# A minibinder for an actinomycete carboxymuconolactone decarboxylase-like protein

The target was a carboxymuconolactone decarboxylase-like domain-containing protein from Actinomycetes, and the sequence used may cover only one of its domains.

Target sequence: MRSPEDVERGRARFAEIMSFPAPTSDVPFVRDGVVASVFGDLWTRDGLSDRDRRLISITCACQSAVPGAIEQHLRAALGSGDLSMAELQEFLLHFAYYAGWPRASQVHQILTALAAELGPETEAPA

Starting binder, 64 residues in four helices: SWMERMMEMFEEYYEELLEKAERGELDEDERGFLELASEDGYSKEDLFALYIAWFSGAGRALLQ

The predicted pose of the binder on its target:
Amino acid sequence: MRSPEDVERGRARFAEIMSFPAPTSDVPFVRDGVVASVFGDLWTRDGLSDRDRRLISITCACQSAVPGAIEQHLRAALGSGDLSMAELQEFLLHFAYYAGWPRASQVHQILTALAAELGPETEAPA
Amino acid sequence: SWMERMMEMFEEYYEELLEKAERGELDEDERGFLELASEDGYSKEDLFALYIAWFSGAGRALLQ
């Protein structure tokens, strides 16, 4: 069972990385696994920047083909400033060559909808 | 709001998973998520967070 300190760190990092509040369940998979270990430990390590780690997690989400996971990881990356729309368009092109065009087409649709929702970078709601 | 839209998308996805389960069409990742989600005590907000984490790979290694 992870310490309250570990969980608190995980909740703070979850919110910073994912742009919405961490789950509050006391189920060990959620509390100790997702919150404390993934966000509190992994996302707090020095070896890669948050930006680099986002690219890995976005790729995994894109491979899952689950729209909500794809959209939220892309939204969080843009909102944090860790990745720009231009950089995500370059990611999409690279992803298409390695993962295939059908999966890339799904990601393209989601990224296009996000770009329209967020506007020309000017009006991200607080 | 975008959060409300995301929650609606999740709810629709969850119902689609339940229909796939009835037809025996779930893959391993989908089955794993439904088994996790069937546990008692999750709020709707917590299930949404798990859905995002699970389908980005962030929970699957923990279940091995």

The site combined a loop carrying the target's F20, P23 and S25, a hydrophobic helical stretch from F29 to F39, and a more polar region from S64 to R75. Nothing was measured in the lab: every structure and effect described here was computed. Each variant was built from, and compared with, the best design up to that point, called the template.

## Helix 3 and its neighbours

The first variant combined D46N, F48Y, Y51L and S56T. The binder's D46 had rested on the target's P23 and hydrogen-bonded to the backbone of T24 and S25, while F48 lay against the target's F20. Y51 had touched the target's V66 and G68, and S56 its A61 and H73, with hydrogen bonds to the G68 backbone and H73 respectively. Judged against the template, the predicted hold was far looser. No reliable pose emerged, so the loss could not be traced to any one change.

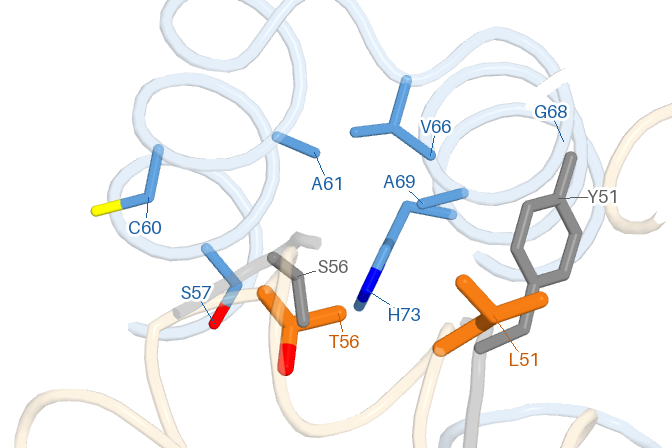
S56T and Y51L near the target's A61, V66, G68 and H73, with old side chains in gray, new ones in orange and target residues in blue. The close-ups each come from a single predicted structure, whose polar contacts are dashed; a bond that most other predictions lack is treated as absent in the text.

Y51S, made alone, replaced the ring that met the target's V66 and bonded to its G68 backbone. This variant seemed, in the model, to bind less strongly than the template. Its placement was uncertain, but serine is probably too short to cover V66 or reach that backbone.

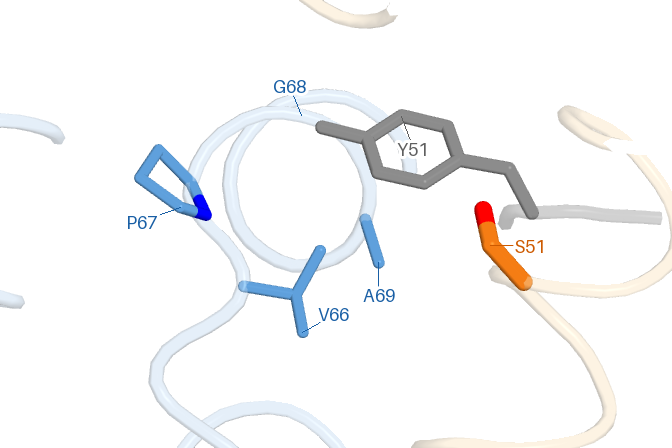
Y51S beside the target's V66, P67, G68 and A69.

R5Q, E39D, D46F and L63R came together. The binder's R5 had formed salt bridges with the target's E71 and E117, close to the like-charged R75. E39 had no lasting contact, D46 held the target's P23–S25 loop, and L63 lay on its F29. One would expect this variant to bind much more weakly than the template. It had no trustworthy pose. Removing salt bridges, losing hydrogen bonds and putting a charge beside an aromatic ring could each have contributed.

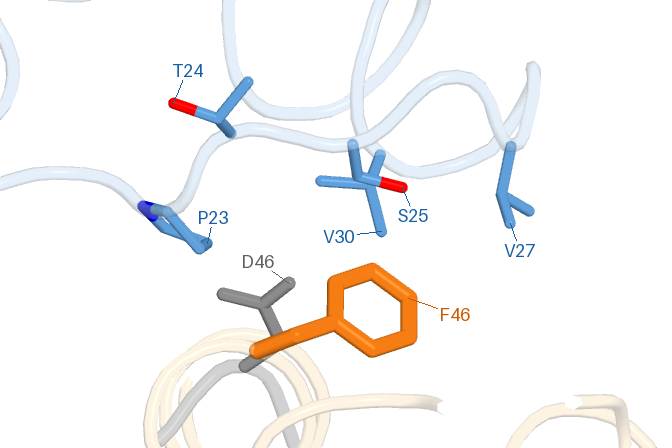
D46F beside the target's P23, T24, S25, V27 and V30.

The next variant carried L36V, F48Y, A49V and G59A. The binder's L36 had touched the target's F29, which G59 only grazed, while F48 met the target's F20 and A49 its F20 and P23. In our computational screen, the set was predicted to strengthen binding greatly, and it became the template.

Y48 stayed on the target's F20 and added a hydrogen bond to Q72, and V49 extended its reach to the target's F14 and V34. A59 settled on the target's F29 as V36 drew away from it. Nearby, the binder's W2 shifted from the target's Q72 to F20. Fuller hydrophobic packing and the new bond plausibly helped, though no change could be credited individually.

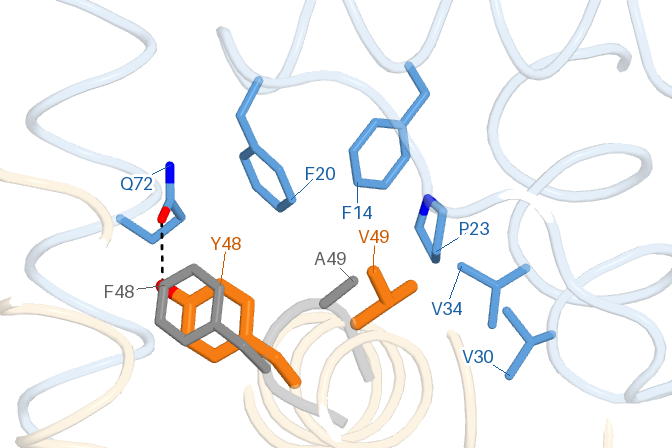
A49V and F48Y with the target's F14, F20, P23, V34 and Q72.

## Contacts around the target's F20, F29 and H73

L63A shortened a binder side chain that rested on the target's F29. The modelled hold was looser than the template's. Alanine still touched F29, so the contacts alone did not explain the loss, although a methyl group presumably buries less of the ring.

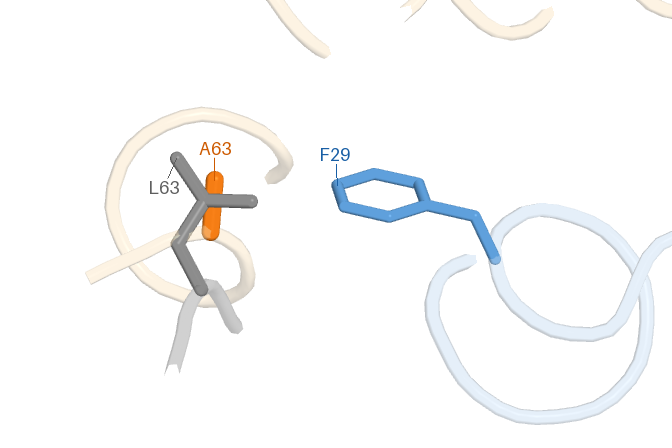
L63A next to the target's F29.

V49Q changed the binder valine nestled among the target's F14, F20, P23 and V34. The prediction suggested much weaker binding than for the template. Glutamine kept only P23, and the binder's Y48 and A53 came away from the target's F20 and V34 respectively. A polar amide probably suited this greasy pocket poorly and disturbed the adjacent packing.

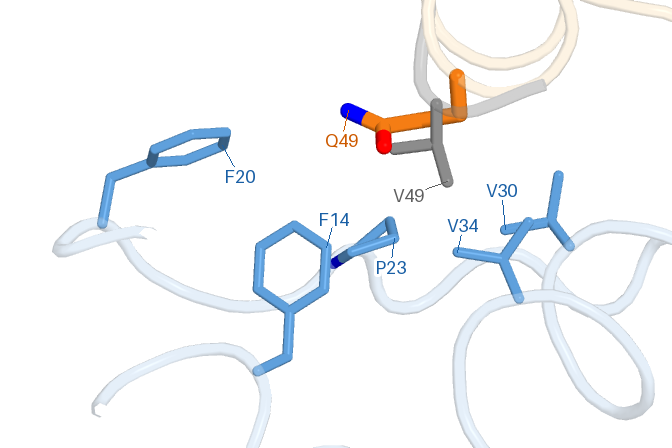
V49Q among the target's F14, F20, P23, V30 and V34.

L62K altered a helix 4 leucine that lay across the target's F29, G33, V34 and V38. One would expect a far weaker grip from this variant than from the template. Lysine made no stable contact, although the binder's W54 picked up the target's F29. The patch offers little to offset a buried charge, which likely kept the lysine away.

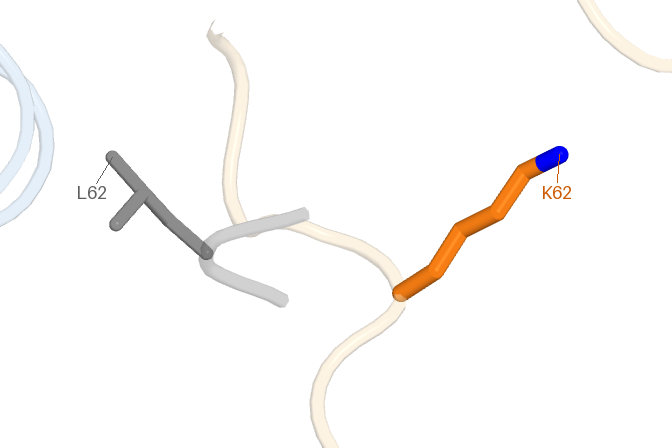
L62K, with the old binder superimposed on the new pose and no target residue near enough to be drawn.

Y48L replaced the binder tyrosine that touched the target's F20 and hydrogen-bonded to its Q72. The screen predicted a large drop in binding. Leucine found no lasting partner. The binder's W2 took over bonding to the target's Q72, but M6 lost the target's E71 and Q72, and S56 lost its bond to H73. Tyrosine apparently spanned a hydrophobic and a polar neighbour in a way that leucine could not.

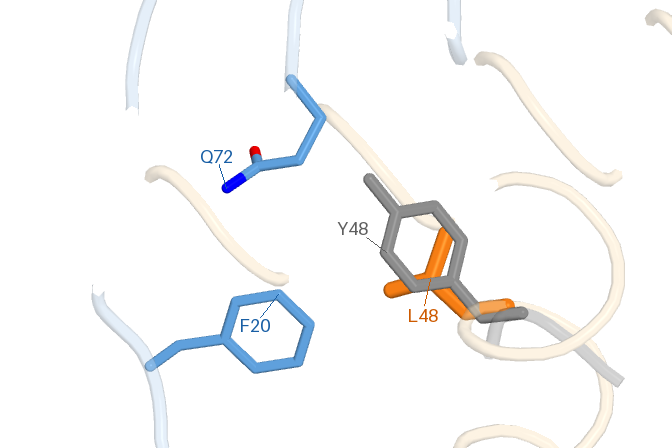
Y48L with the target's F20 and Q72.

S56Q lengthened the binder serine that sat against the target's A61 and H73 and bonded to the histidine. Relative to the template, the computed hold was far looser. Glutamine still touched H73, but without the hydrogen bond or the A61 contact, and the binder's F55 lost its backbone bond to the target's S64. The space probably accommodates a short polar group better than a long one.

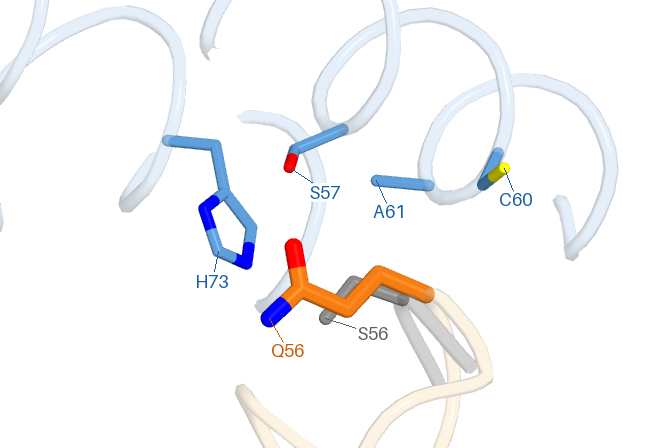
S56Q near the target's S57, C60, A61 and H73.

## The helix 3 and helix 4 face and its edges

Y42F, L50F, F55Y and L62I were made together. The binder's Y42 had covered the target's V27 and V30, L50 its F29, and L62 its F29, G33, V34 and V38. F55 had touched the target's S64 and V66, with a backbone bond to S64. In the model, this variant appeared to bind less strongly than the template. F50 and Y55 kept their predecessors' contacts, but F42 lost the target's V30, I62 lost V34, and the binder's S56 no longer bonded to H73. These losses may have added up, despite some new packing by the binder's D46 and I52.

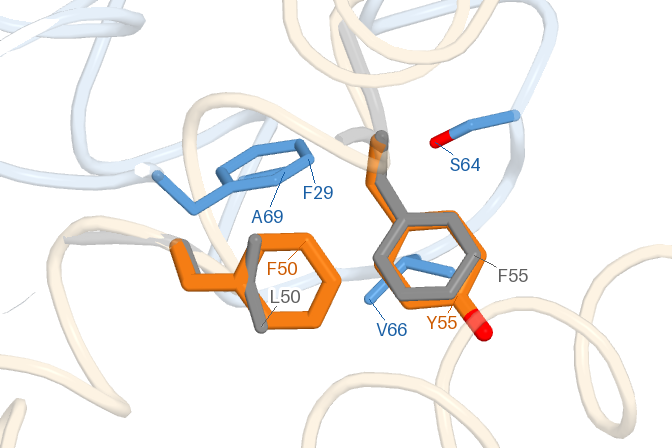
F55Y and L50F with the target's F29, S64, V66 and A69.

Another variant combined M6Q, Y13V, Y48S and I52Y. The binder's M6 had met the target's G68, E71 and Q72, Y13 its V66, Y48 its F20 and Q72, and I52 its Q72. Much weaker binding than the template's would be expected here. The model could not place the binder with confidence. Losing the ring at position 48 fitted the Y48L result, but the other changes may have mattered too.

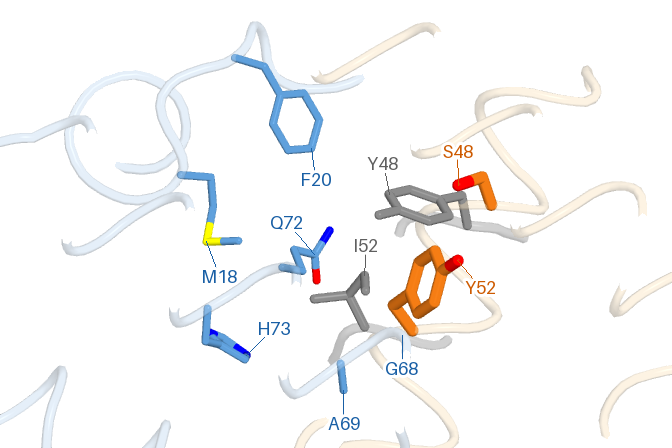
I52Y and Y48S near the target's F20, G68, Q72 and H73.

L62Q put a neutral amide in place of the binder leucine on the target's F29, G33, V34 and V38. Computationally, the change weakened binding sharply. Glutamine retained only G33. Taken with L62K, this suggested that the position needs hydrophobic packing and that avoiding charge is not enough.

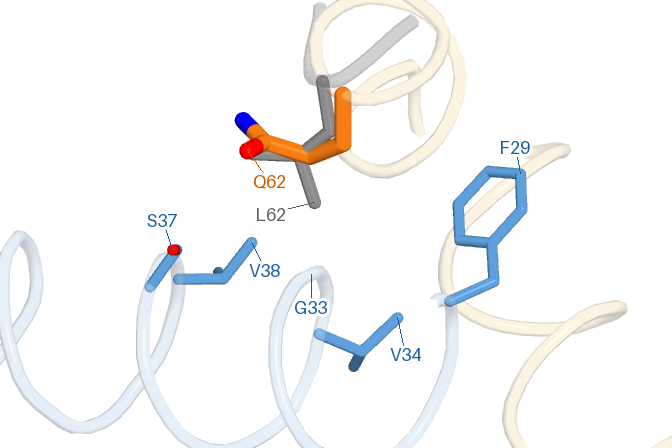
L62Q facing the target's F29, G33, V34, S37 and V38.

R5F, F55Y, A58F and L62A formed the next set. The binder's R5 had paired with the target's E71 and E117, F55 had met its S64 and V66, A58 its V38, and L62 its F29–V38 patch. Set beside the template, the variant had a far looser predicted hold. No dependable pose was found, leaving lost salt bridges, crowding at position 58 and a gap at position 62 as possible causes.

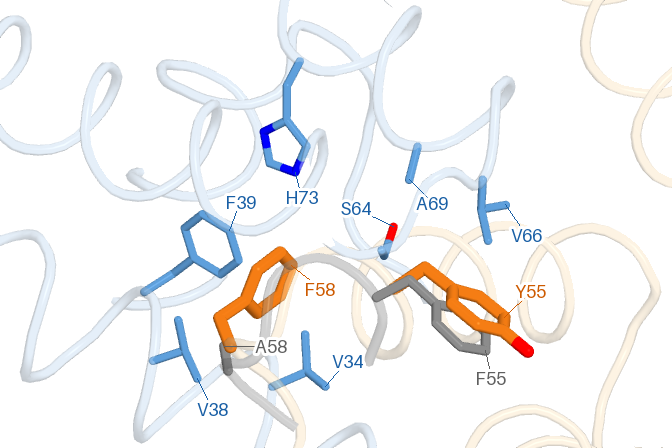
F55Y and A58F near the target's V34, V38, F39, S64 and V66.

V49L, A53M, F55Y and S56R all lay in helix 3. The binder's V49 had filled the pocket of the target's F14, F20, P23 and V34, and A53 had touched V34. F55 had met the target's S64 and V66, and S56 its A61 and H73. The modelled complex seemed much weaker than the template's.

L49 lost the target's F20, while M53 reached its F39. Y55 and R56 roughly traded places, with tyrosine bonding to the target's H73 and arginine to its S64 backbone. Helix 4 also lost packing on the target's G33, V34 and V38. A long residue at position 56 was a suspect, given S56Q, but its effect was not isolated.

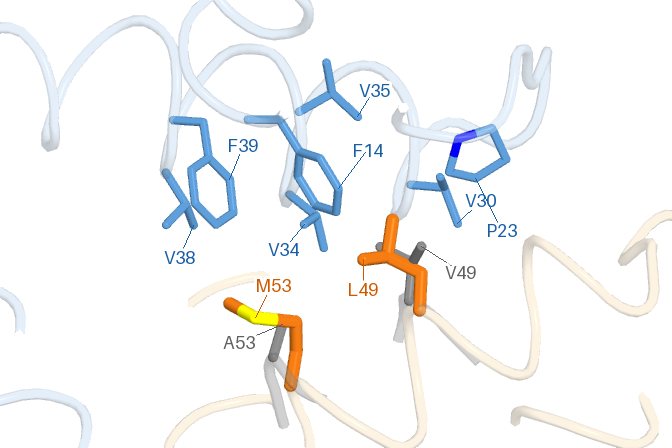
V49L and A53M with the target's F14, P23, V34 and F39.

A53L, on its own, enlarged the binder alanine that touched the target's V34. One would expect this variant to bind more tightly than the template, which it replaced. Leucine packed against the target's F39, and the binder's D46 and L50 gained the target's V30. Filling spare hydrophobic space probably outweighed the losses, which included V49's contact with the target's V34 and F55's backbone bond to S64.

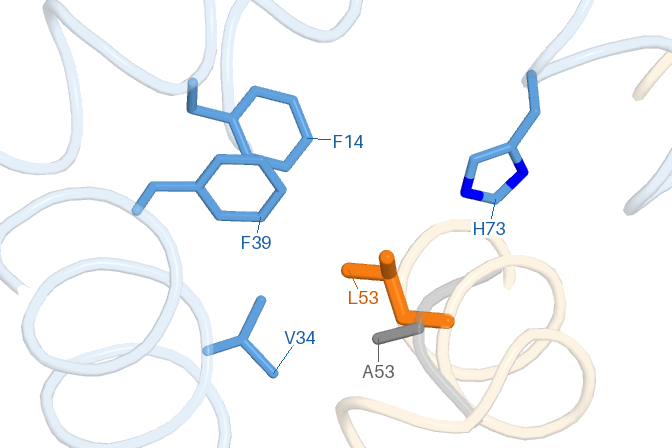
A53L among the target's F14, V34, F39 and H73.

## The V66 side and the P23–V30 rim of the target

Y51I replaced the binder tyrosine on the target's V66 and G68 with a branched aliphatic residue. Our screen predicted weaker binding. Isoleucine only brushed the target's V66 and A69 and made no bond to the G68 backbone. As with serine, the likely shortfall was reach, since neither a small hydroxyl nor a hydrophobic group alone stood in for tyrosine.

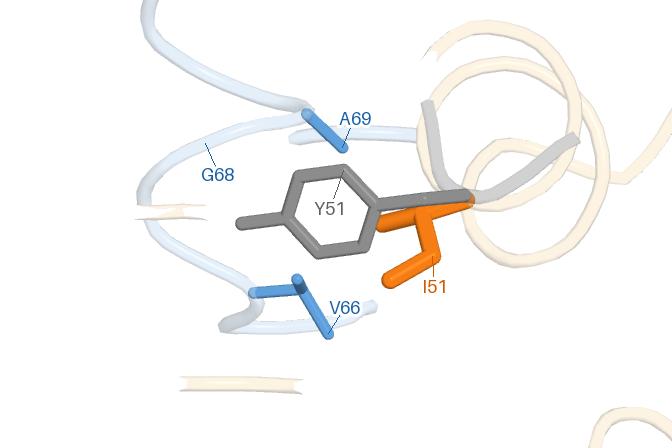
Y51I beside the target's V66, G68 and A69.

E45D shortened an acidic binder residue that just skimmed the target's P23. The predicted hold was neither firmer nor looser, and the template was kept. Aspartate skimmed P23 in the same way, consistent with a peripheral position that contributed little.

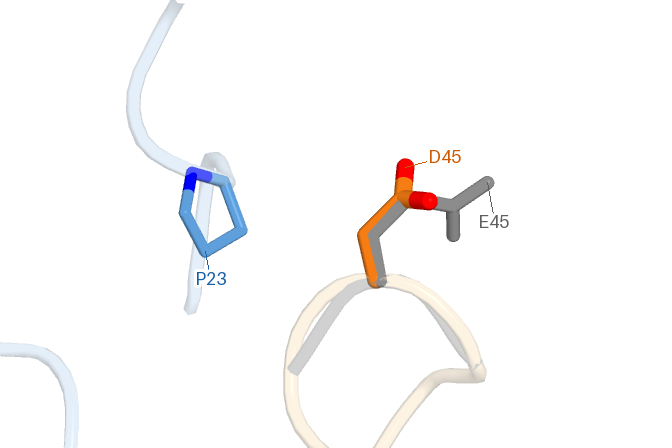
E45D next to the target's P23.

Y42S changed the binder's loop tyrosine that covered the target's V27 and V30. By the model's account, the variant seemed to bind less strongly than the template. Serine lost V30 and scarcely reached V27. The binder's I52 and F55 gained backbone bonds to the target's H73 and S64 respectively, but these apparently did not make up for uncovering the valines.

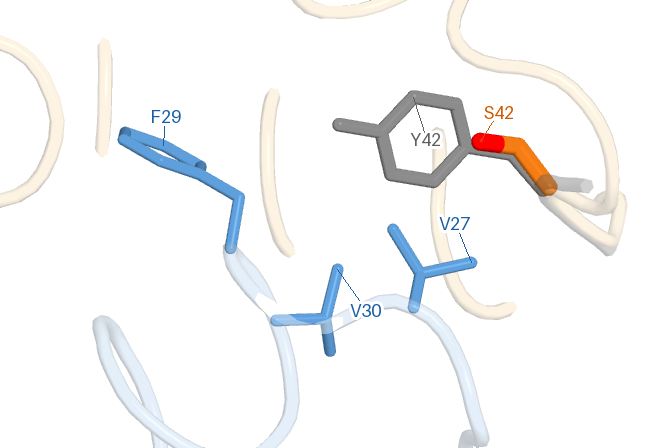
Y42S near the target's V27, F29 and V30.

## The resulting interface

The best design overall carried L36V, F48Y, A49V, A53L and G59A. It was predicted to bind far more strongly than the starting binder, with a confidently modelled interface.

Final binder: SWMERMMEMFEEYYEELLEKAERGELDEDERGFLEVASEDGYSKEDLYVLYILWFSGAARALLQ

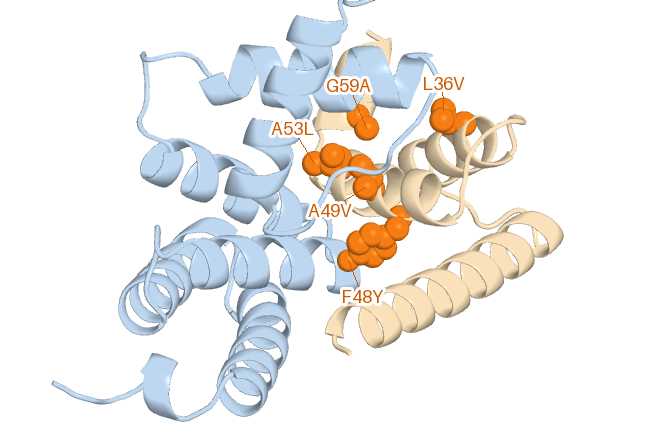
The whole final complex, with the target in pale blue, the binder in pale orange and side chains that differ from the start as orange spheres.

The predictions favored a hydrophobic core built from the binder's helices 3 and 4. Valine at position 49 fitted the target's F14, F20 and P23, leucine at 53 reached its F39, and leucines at 62 and 63 covered the patch around its F29. Around this core, they favored binder tyrosines: Y42 over the target's V27 and V30, Y48 between its F20 and Q72, and Y51 on its V66 and the G68 backbone. Position 56 did best with a small serine bonded to the target's H73.

The binder's R5, paired with the target's E71 and E117, and D46, bonded to its S25, were retained but never tested alone. Position 45 accepted either acidic residue. The predictions argued against polar side chains at binder positions 49 and 62, long ones at 56, trimming L63, and replacing the tyrosines at 42, 48 and 51 with smaller, non-aromatic residues.